# Reading the interface between a minibinder and a bacterial repressor

The target was a repressor from Enterobacterales, or possibly one domain of it: MRMLDTIEKRLKCCRAATGTSPQEIVNYVQQKEMDLSYTTYTRWESGGTVPARRIDVINHIADFFSKNGLKVEGGWIMTGEGFPPQFTEYTELDEDTLFILASRQMPKAELVQVGGTYGEPYVSFGEFCIVSTDISIESNNNKLCYVREKNGLLIGLVKIVDEDHITINDIKCKKVDIIECRRVKWIQKK

The starting design was an 84-residue minibinder: SKRPPFFQNIDEDDDTEEFLANFAKVIRELLKAAGLSDEAAELQAQIIAKMLQMGMTDDDEERQQLHQEITLLKLELKAVREDQ

Backbone model:
């Protein structure tokens, strides 16, 4: 993000991310026996002055942020270069939730959680896939499909053999025995 | 090292860039409807779209760059929301 291209923006964002006040920063720096007034700090954060020769103070401010949930280097604060900040309590968005949200943006598609062995070796028990609506078998040549046939469900590679026959995972089947054939669009592997 | 992506696009007919752009647009509008400001909704939608993109790539360099971009966007989002 290029919106963090100045020292004042980087300071303000780090302080906001840690939920701390300018006075807390000043107090912490003063406890480390460094000279920093509230007025000087707020001018740095507003862009009124630049702490060009105060890397020593900035390193202590970075240490303060790091103790308050945002691991950050003073060099990054000063320059915007180097290792970016990291939350010390990192929590990724749940992968299942992301996949569900993505499925909602796929028209003519449905999210399926595989509840058996019928998806092996492509989709294991408990994994998700996004499958299309039922479409013409001829459109699915050489495609991985979620297939309902007379003997049950399976996920398999469909290949057209002739006018009346296909293979699913290299097993020959009659087209008339296929109840629905839905293309697998996305798989979530766990 | 190479790791297979958590989200595998099996049907290669889809335009991934177009999908991600539309995904971000929809999420942004849902967040605005839920009460987020235009600025906060835009940032949050970009974060979510980049998280999805990060799950789709098998390229470690791309994954690392996306992680960095997400972190910076999260910092900006926190600042925007505290000012509001």
């Amino acid at each position: 993000m290029r919106m963090l291209d100045t020292i004042e923006k980087r300071l303000k964002c780090c302080r906001a991310a840690t939920g701390t006040s300018p006075q807390e920063i000043v107090n912490y720096v003063q406890q480390k026996e460094m000279d920093l007034s509230y007025t000087t700090y707020t001018r740095w954060e507003s862009g009124g002055t630049v702490p060009a020769r105060r890397i020593d103070v900035i390193n202590h401010i970075a240490d303060f942020f790091s103790k308050n949930g945002l691991k950050v280097e003073g060099g990054w604060i000063m320059t915007g270069e180097g290792f970016p900040p990291q939350f010390t309590e990192y929590t990724e968005l749940d992968e299942d939730t992301l996949f569900i949200l993505a499925s909602r943006q796929m028209p003519k598609a449905e999210l399926v959680q595989v509840g058996g062995t019928y998806g092996e070796p492509y989709v294991s028990f408990g994994e998700f896939c996004i499958v299309s609506t039922d479409i013409s078998i001829e459109s699915n040549n050489n495609k991985l499909c979620y297939v309902r046939e007379k003997n049950g469900l399976l996920i398999g590679l469909v290949k057209i053999v002739d006018e009346d026959h296909i293979t699913i995972n290299d097993i020959k089947c009659k087209k008339v025995d296929i109840i629905e054939c839905r293309r697998v669009k996305w798989i979530q592997k766990k | 090292s190479k790791r297979p992506p958590f989200f595998q696009n099996i049907d290669e007919d889809d335009d991934t860039e177009e999908f991600l752009a539309n995904f971000a647009k929809v999420i942004r509008e849902l967040l605005k409807a839920a009460g987020l400001s235009d600025e906060a909704a835009e940032l949050q939608a970009q974060i979510i779209a980049k998280m999805l993109q990060m799950g789709m790539t098998d390229d470690d360099e791309e994954r690392q760059q996306l992680h960095q971009e997400i972190t910076l966007l999260k910092l900006e989002l926190k600042a925007v929301r505290e000012d509001q």

Every structure and outcome here came from a computer prediction, not from a laboratory measurement.

## Round 1: isoleucine 10 to valine

With isoleucine 10 mutated to valine, the binder was predicted to form its complex more readily. This loop residue kept its backbone hydrogen bond to target Lys185 and its packing against target Val184 and Ile187, while trading contact with Leu144 for packing on Lys185. Valine is one carbon smaller and may have fitted more comfortably beside this stretch of the target. The variant became the running best.

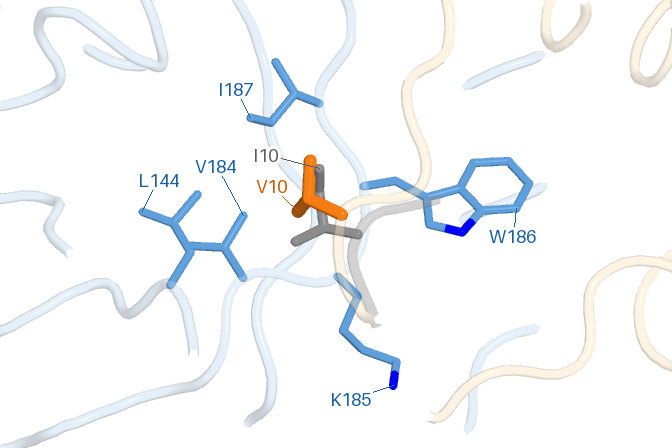
Isoleucine 10 to valine, with the old side chain in gray, the new one in orange, and target residues including Leu144, Val184, Lys185 and Ile187 in blue. The close-ups each come from a single predicted structure, whose polar contacts are dashed; a bond that most other predictions lack is treated as absent in the text.

## Round 2: positions 7, 9 and 19

Phenylalanine 7 to leucine, asparagine 9 to arginine and phenylalanine 19 to aspartate came together, and predicted affinity fell sharply. In the binder's strand, Phe7 had rested against target Glu95, Leu98, Phe99 and Gln188, and Asn9 against target Trp186. Phe19, in the binder's first helix, had covered target Ala102, Gln105, Met106 and Trp186.

The variant could not be placed reliably on the target, so its contacts were unknown. Losing both aromatic rings plausibly hurt, but this round could not apportion blame. None of the mutations was kept.

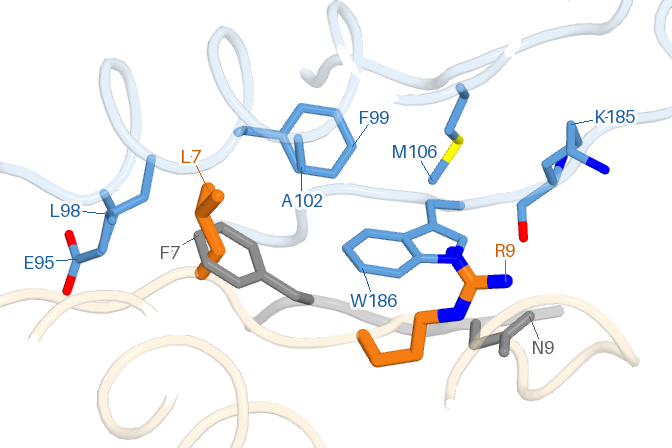
Phenylalanine 7 to leucine and asparagine 9 to arginine, overlaid on the earlier pose near target Glu95, Leu98, Phe99 and Trp186.

## Round 3: phenylalanine 19 to aspartate

With phenylalanine 19 to aspartate alone, the modelled variant seemed to bind less strongly than the running best. Aspartate still touched target Met106 and formed a salt bridge with target Lys185, but gave up the ring's other contacts. The binder also shifted, pulling its Phe7 away from target Glu95 and Leu98. A small charged group apparently could not replace a ring on this largely nonpolar patch, and Phe19 stayed.

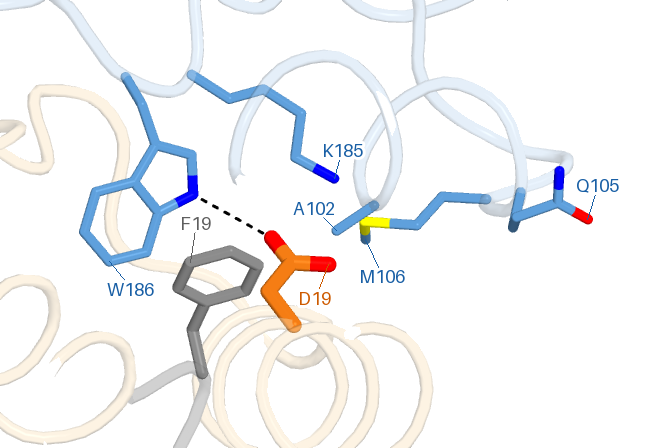
Phenylalanine 19 to aspartate, beside target Ala102, Gln105, Met106, Lys185 and Trp186.

## Round 4: phenylalanine 6 to alanine

Phenylalanine 6 to alanine moved computed binding up against the running best. This loop position stopped packing against target Glu95 but preserved its backbone hydrogen bond with target Lys189. A large hydrophobic ring may have been a poor neighbor for the acidic glutamate, and the backbone bond did not need it. Ala6 was carried forward.

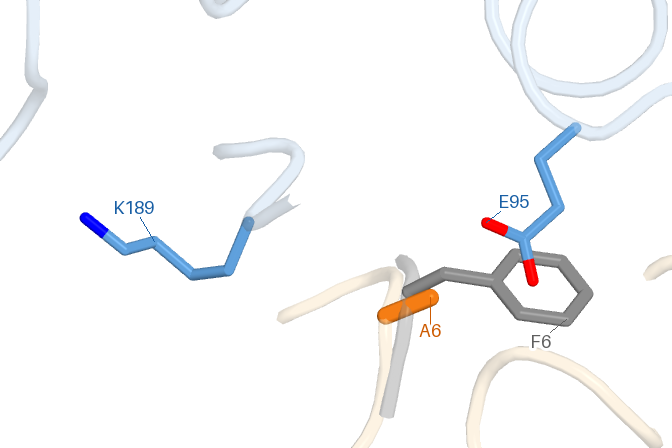
Phenylalanine 6 to alanine, with target Glu95 and Lys189.

## Round 5: phenylalanine 7 to tryptophan

After mutation of phenylalanine 7 to tryptophan, the complex was expected to form far less readily. Phenylalanine had sat among target Glu95, Leu98, Phe99 and Gln188, whereas tryptophan yielded no trustworthy bound arrangement. Its larger ring system may have been too bulky for the space between the target's helix and strand. The running best kept Phe7.

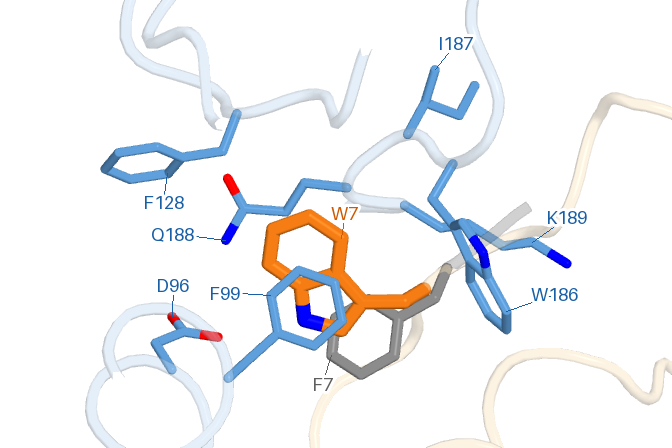
Phenylalanine 7 to tryptophan, with target residues including Phe99, Phe128, Trp186 and Gln188.

## Round 6: leucine 30 to glutamate

Predicted affinity for the leucine 30 to glutamate variant went up. Leucine, in the binder's first helix, had only grazed target Gln105, and glutamate found no consistent partner. Elsewhere, binder Glu76 gained packing on target Leu4, and binder Glu82 a salt bridge with target Lys12. A charged side chain may have suited an exposed position, although the local contacts did not explain the gain. Glu30 joined the running best.

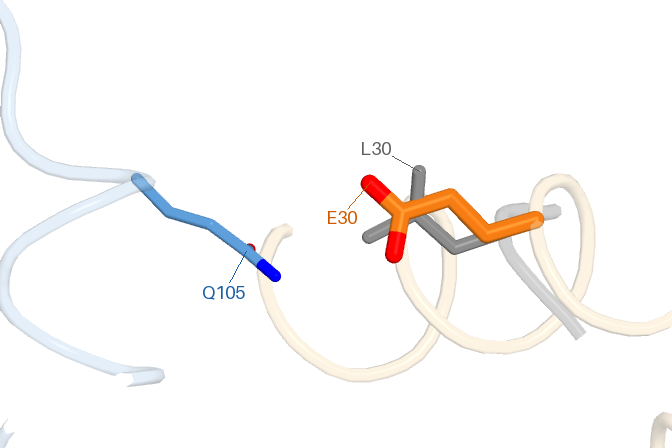
Leucine 30 to glutamate, near target Gln105.

## Round 7: lysine 78 to valine

The lysine 78 to valine variant appeared in the prediction to bind about as strongly as the running best. Either side chain, projecting from the binder's third helix, lay against target Ala16 and Ala17, suggesting that the positive charge was dispensable. Binder Glu82 lost its salt bridges to target Lys12 and Arg15 without an evident net cost. The mutation was not retained.

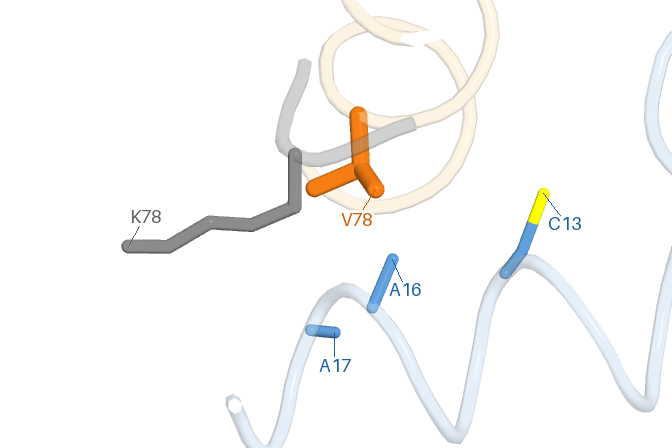
Lysine 78 to valine, facing target Cys13, Ala16 and Ala17.

## Round 8: asparagine 9 to valine

Asparagine 9 to valine brought modelled binding down relative to the running best. Both residues touched target Trp186, but nearby binder Asp11 lost its packing and salt bridge with target Lys185 and gained a bridge to target Lys143. Valine is nonpolar and branches close to the backbone, and either property might have disturbed this segment. Asn9 remained.

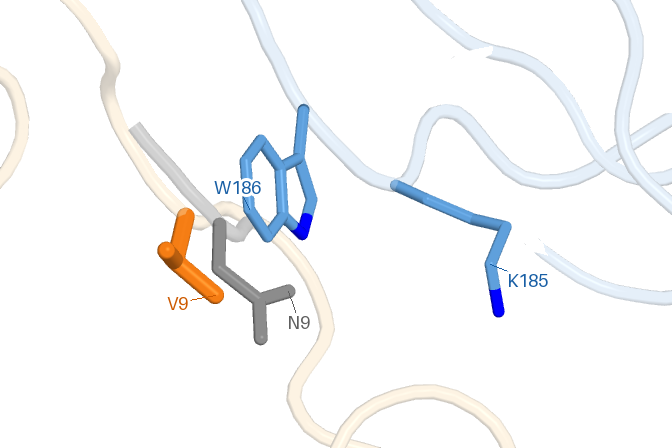
Asparagine 9 to valine, alongside target Lys185 and Trp186.

## Round 9: aspartate 14 to asparagine

With aspartate 14 changed to asparagine, the complex was predicted to form about as readily as before. This loop residue's salt bridge to target Lys185 became a hydrogen bond. A neutral polar partner therefore seemed sufficient here, perhaps because binder Asp11 already offered that lysine a negative charge. The running best kept Asp14.

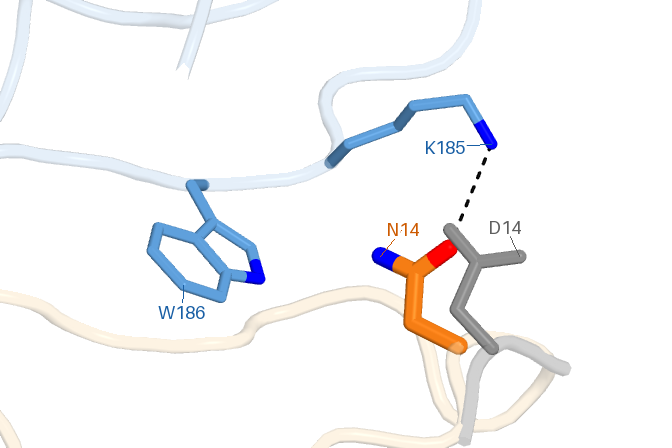
Aspartate 14 to asparagine, near target Lys185 and Trp186.

## Round 10: phenylalanine 7 to leucine

For phenylalanine 7 to leucine on its own, predicted affinity dropped steeply. Leucine touched target Phe99 and Trp186 but no longer reached target Glu95, Leu98 or Gln188. Together with the tryptophan result, this suggested that hydrophobicity was not enough and that the site favored a flat ring of phenylalanine's size. Leucine was set aside.

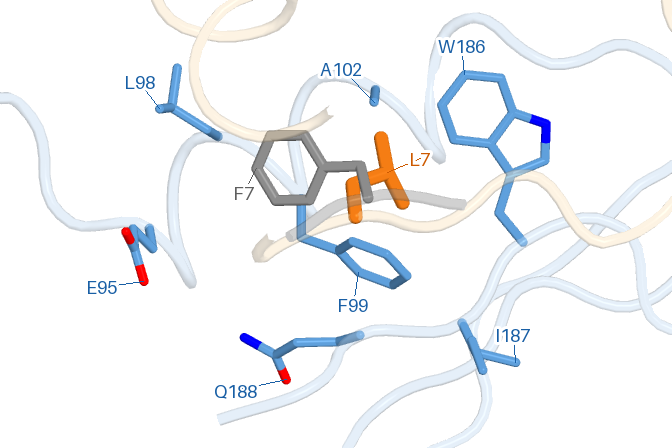
Phenylalanine 7 to leucine, among target Glu95, Leu98, Phe99, Trp186 and Gln188.

## Round 11: asparagine 9 to isoleucine

As modelled, the asparagine 9 to isoleucine variant seemed to bind far less strongly than the running best. Contact with target Trp186 persisted, but in the binder's third helix Leu75 lost target Phe87, and Glu82 lost its bridges to target Lys12 and Arg15. As with valine, a branched hydrophobic residue appeared unsuitable, though the local contacts did not account for so large a penalty. Asn9 again stayed.

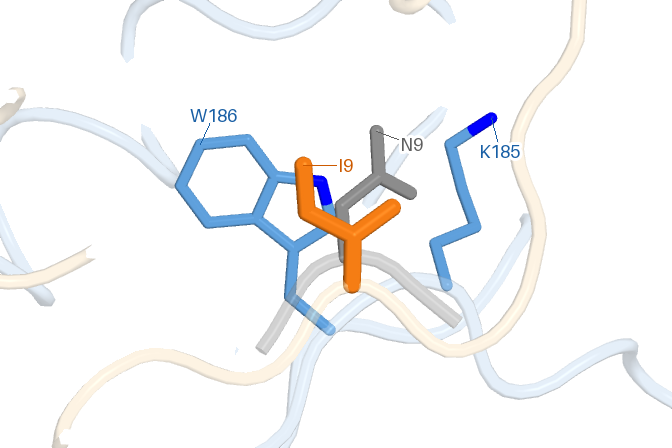
Asparagine 9 to isoleucine, beside target Lys185 and Trp186.

## Round 12: lysine 78 to alanine

Lysine 78 to alanine raised computed binding above the running best. Alanine still met target Ala16 and Ala17, while binder Ile48 gained contact with target Leu93 and binder Glu82 lost its bridge to target Lys12. Alanine is small and favors helices more than valine does, which may explain why it helped where valine had not. Ala78 was carried forward.

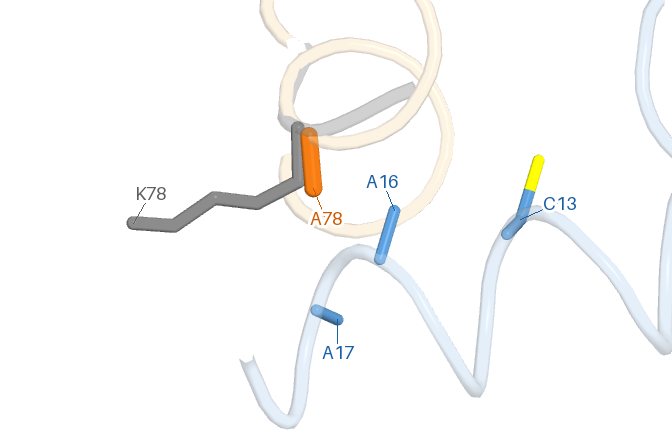
Lysine 78 to alanine, opposite target Cys13, Ala16 and Ala17.

## Round 13: positions 6 and 26

With alanine 6 to valine and valine 26 to glycine, the complex was expected to form more readily. Binder Val6 restored packing on target Glu95 and held the backbone bond to target Lys189. In the first helix, binder Gly26 only brushed target Gln105, where valine had packed. Binder Phe7 also gained target Trp186, and binder Ile27 reached target Leu101, suggesting that the interface had resettled. Both mutations were kept, though neither could be credited alone.

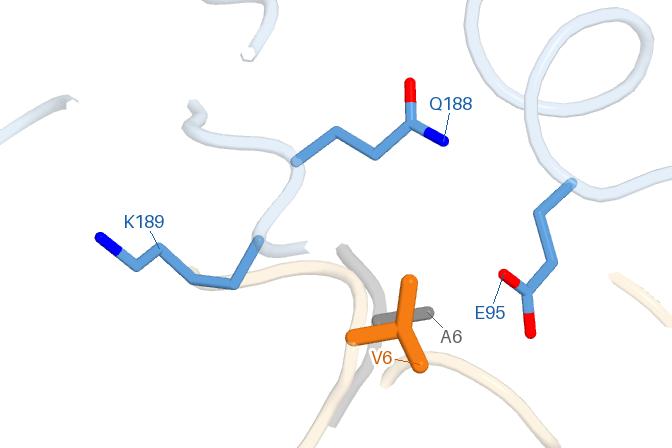
Alanine 6 to valine, with target Glu95, Gln188 and Lys189.

## Round 14: positions 6, 56 and 76

Valine 6 to lysine, methionine 56 to threonine and glutamate 76 to valine were combined, and predicted affinity rose. Binder Lys6 preserved valine's contacts and added a salt bridge to target Glu95. In the binder's second helix, Thr56 touched target Trp186 as methionine had, and nearby binder Leu52 now joined it. In the third helix, binder Val76 extended its position's contact from target Leu4 to include Met3.

Both charge pairing and nonpolar packing may have helped, but their effects were not separated. All three mutations entered the running best.

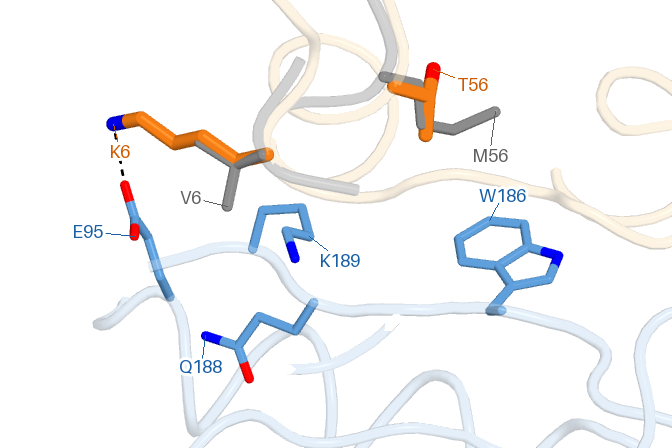
Valine 6 to lysine and methionine 56 to threonine, with target Glu95, Trp186, Gln188 and Lys189.

## Round 15: positions 6, 8 and 19

The variant carrying lysine 6 to aspartate, glutamine 8 to glutamate and phenylalanine 19 to tyrosine was predicted to bind much less strongly than the running best. Binder Asp6 lost both packing and the salt bridge with target Glu95, plausibly through repulsion between like charges. In the strand, binder Glu8 kept the backbone hydrogen bond to target Ile187 but no longer lay against target Lys189.

Binder Tyr19 retained target Met106 and hydrogen-bonded to target Trp186, but lost packing on that residue and on target Ala102 and Gln105. Its added hydroxyl may have displaced the ring. Any of these mutations could have contributed, and none was kept.

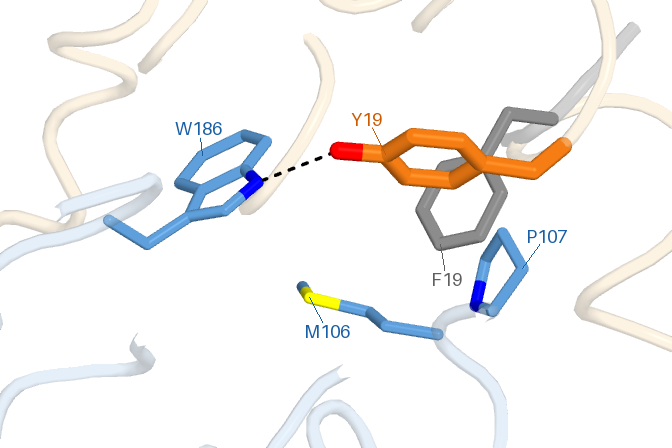
Phenylalanine 19 to tyrosine, with the old binder overlaid on the new pose near target Met106, Pro107 and Trp186.

## What the target wanted from a binder

The best design overall came from round 14 and was predicted to bind far better than the start: SKRPPKFQNVDEDDDTEEFLANFAKGIREELKAAGLSDEAAELQAQIIAKMLQMGTTDDDEERQQLHQEITLLKLVLAAVREDQ

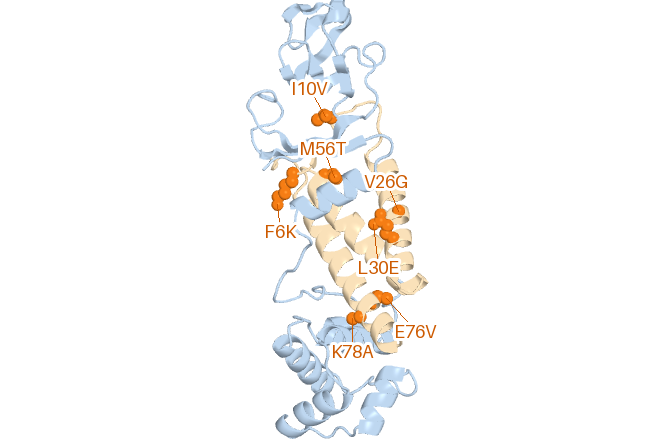
The whole final complex, with the target in pale blue, the binder in pale orange, and side chains that differ from the start as orange spheres.

The predictions favored a binder whose residues 6 to 10 formed backbone hydrogen bonds with target Lys185, Ile187 and Lys189. Within that segment, they preferred phenylalanine at 7 to leucine or tryptophan, asparagine at 9 to branched hydrophobic residues, and valine at 10 to isoleucine. Binder Lys6 complemented target Glu95, although it was tested only alongside other mutations. Binder Asp11, Asp13 and Asp14 met the basic patch of target Lys143, Arg183 and Lys185, with a neutral amide tolerated at 14.

Along the binder's helices, the predictions favored phenylalanine at 19 against target Ala102, Met106 and Trp186, a small alanine at 78 against target Ala16 and Ala17, and glutamate over leucine at the peripheral position 30. Binder Phe23, Met51, Leu52, Leu72 and Leu75 supplied further nonpolar packing but were never varied. The changes the predictions most clearly disfavored were resizing the side chain at 7, placing valine or isoleucine at 9, and exchanging the ring at 19 for aspartate.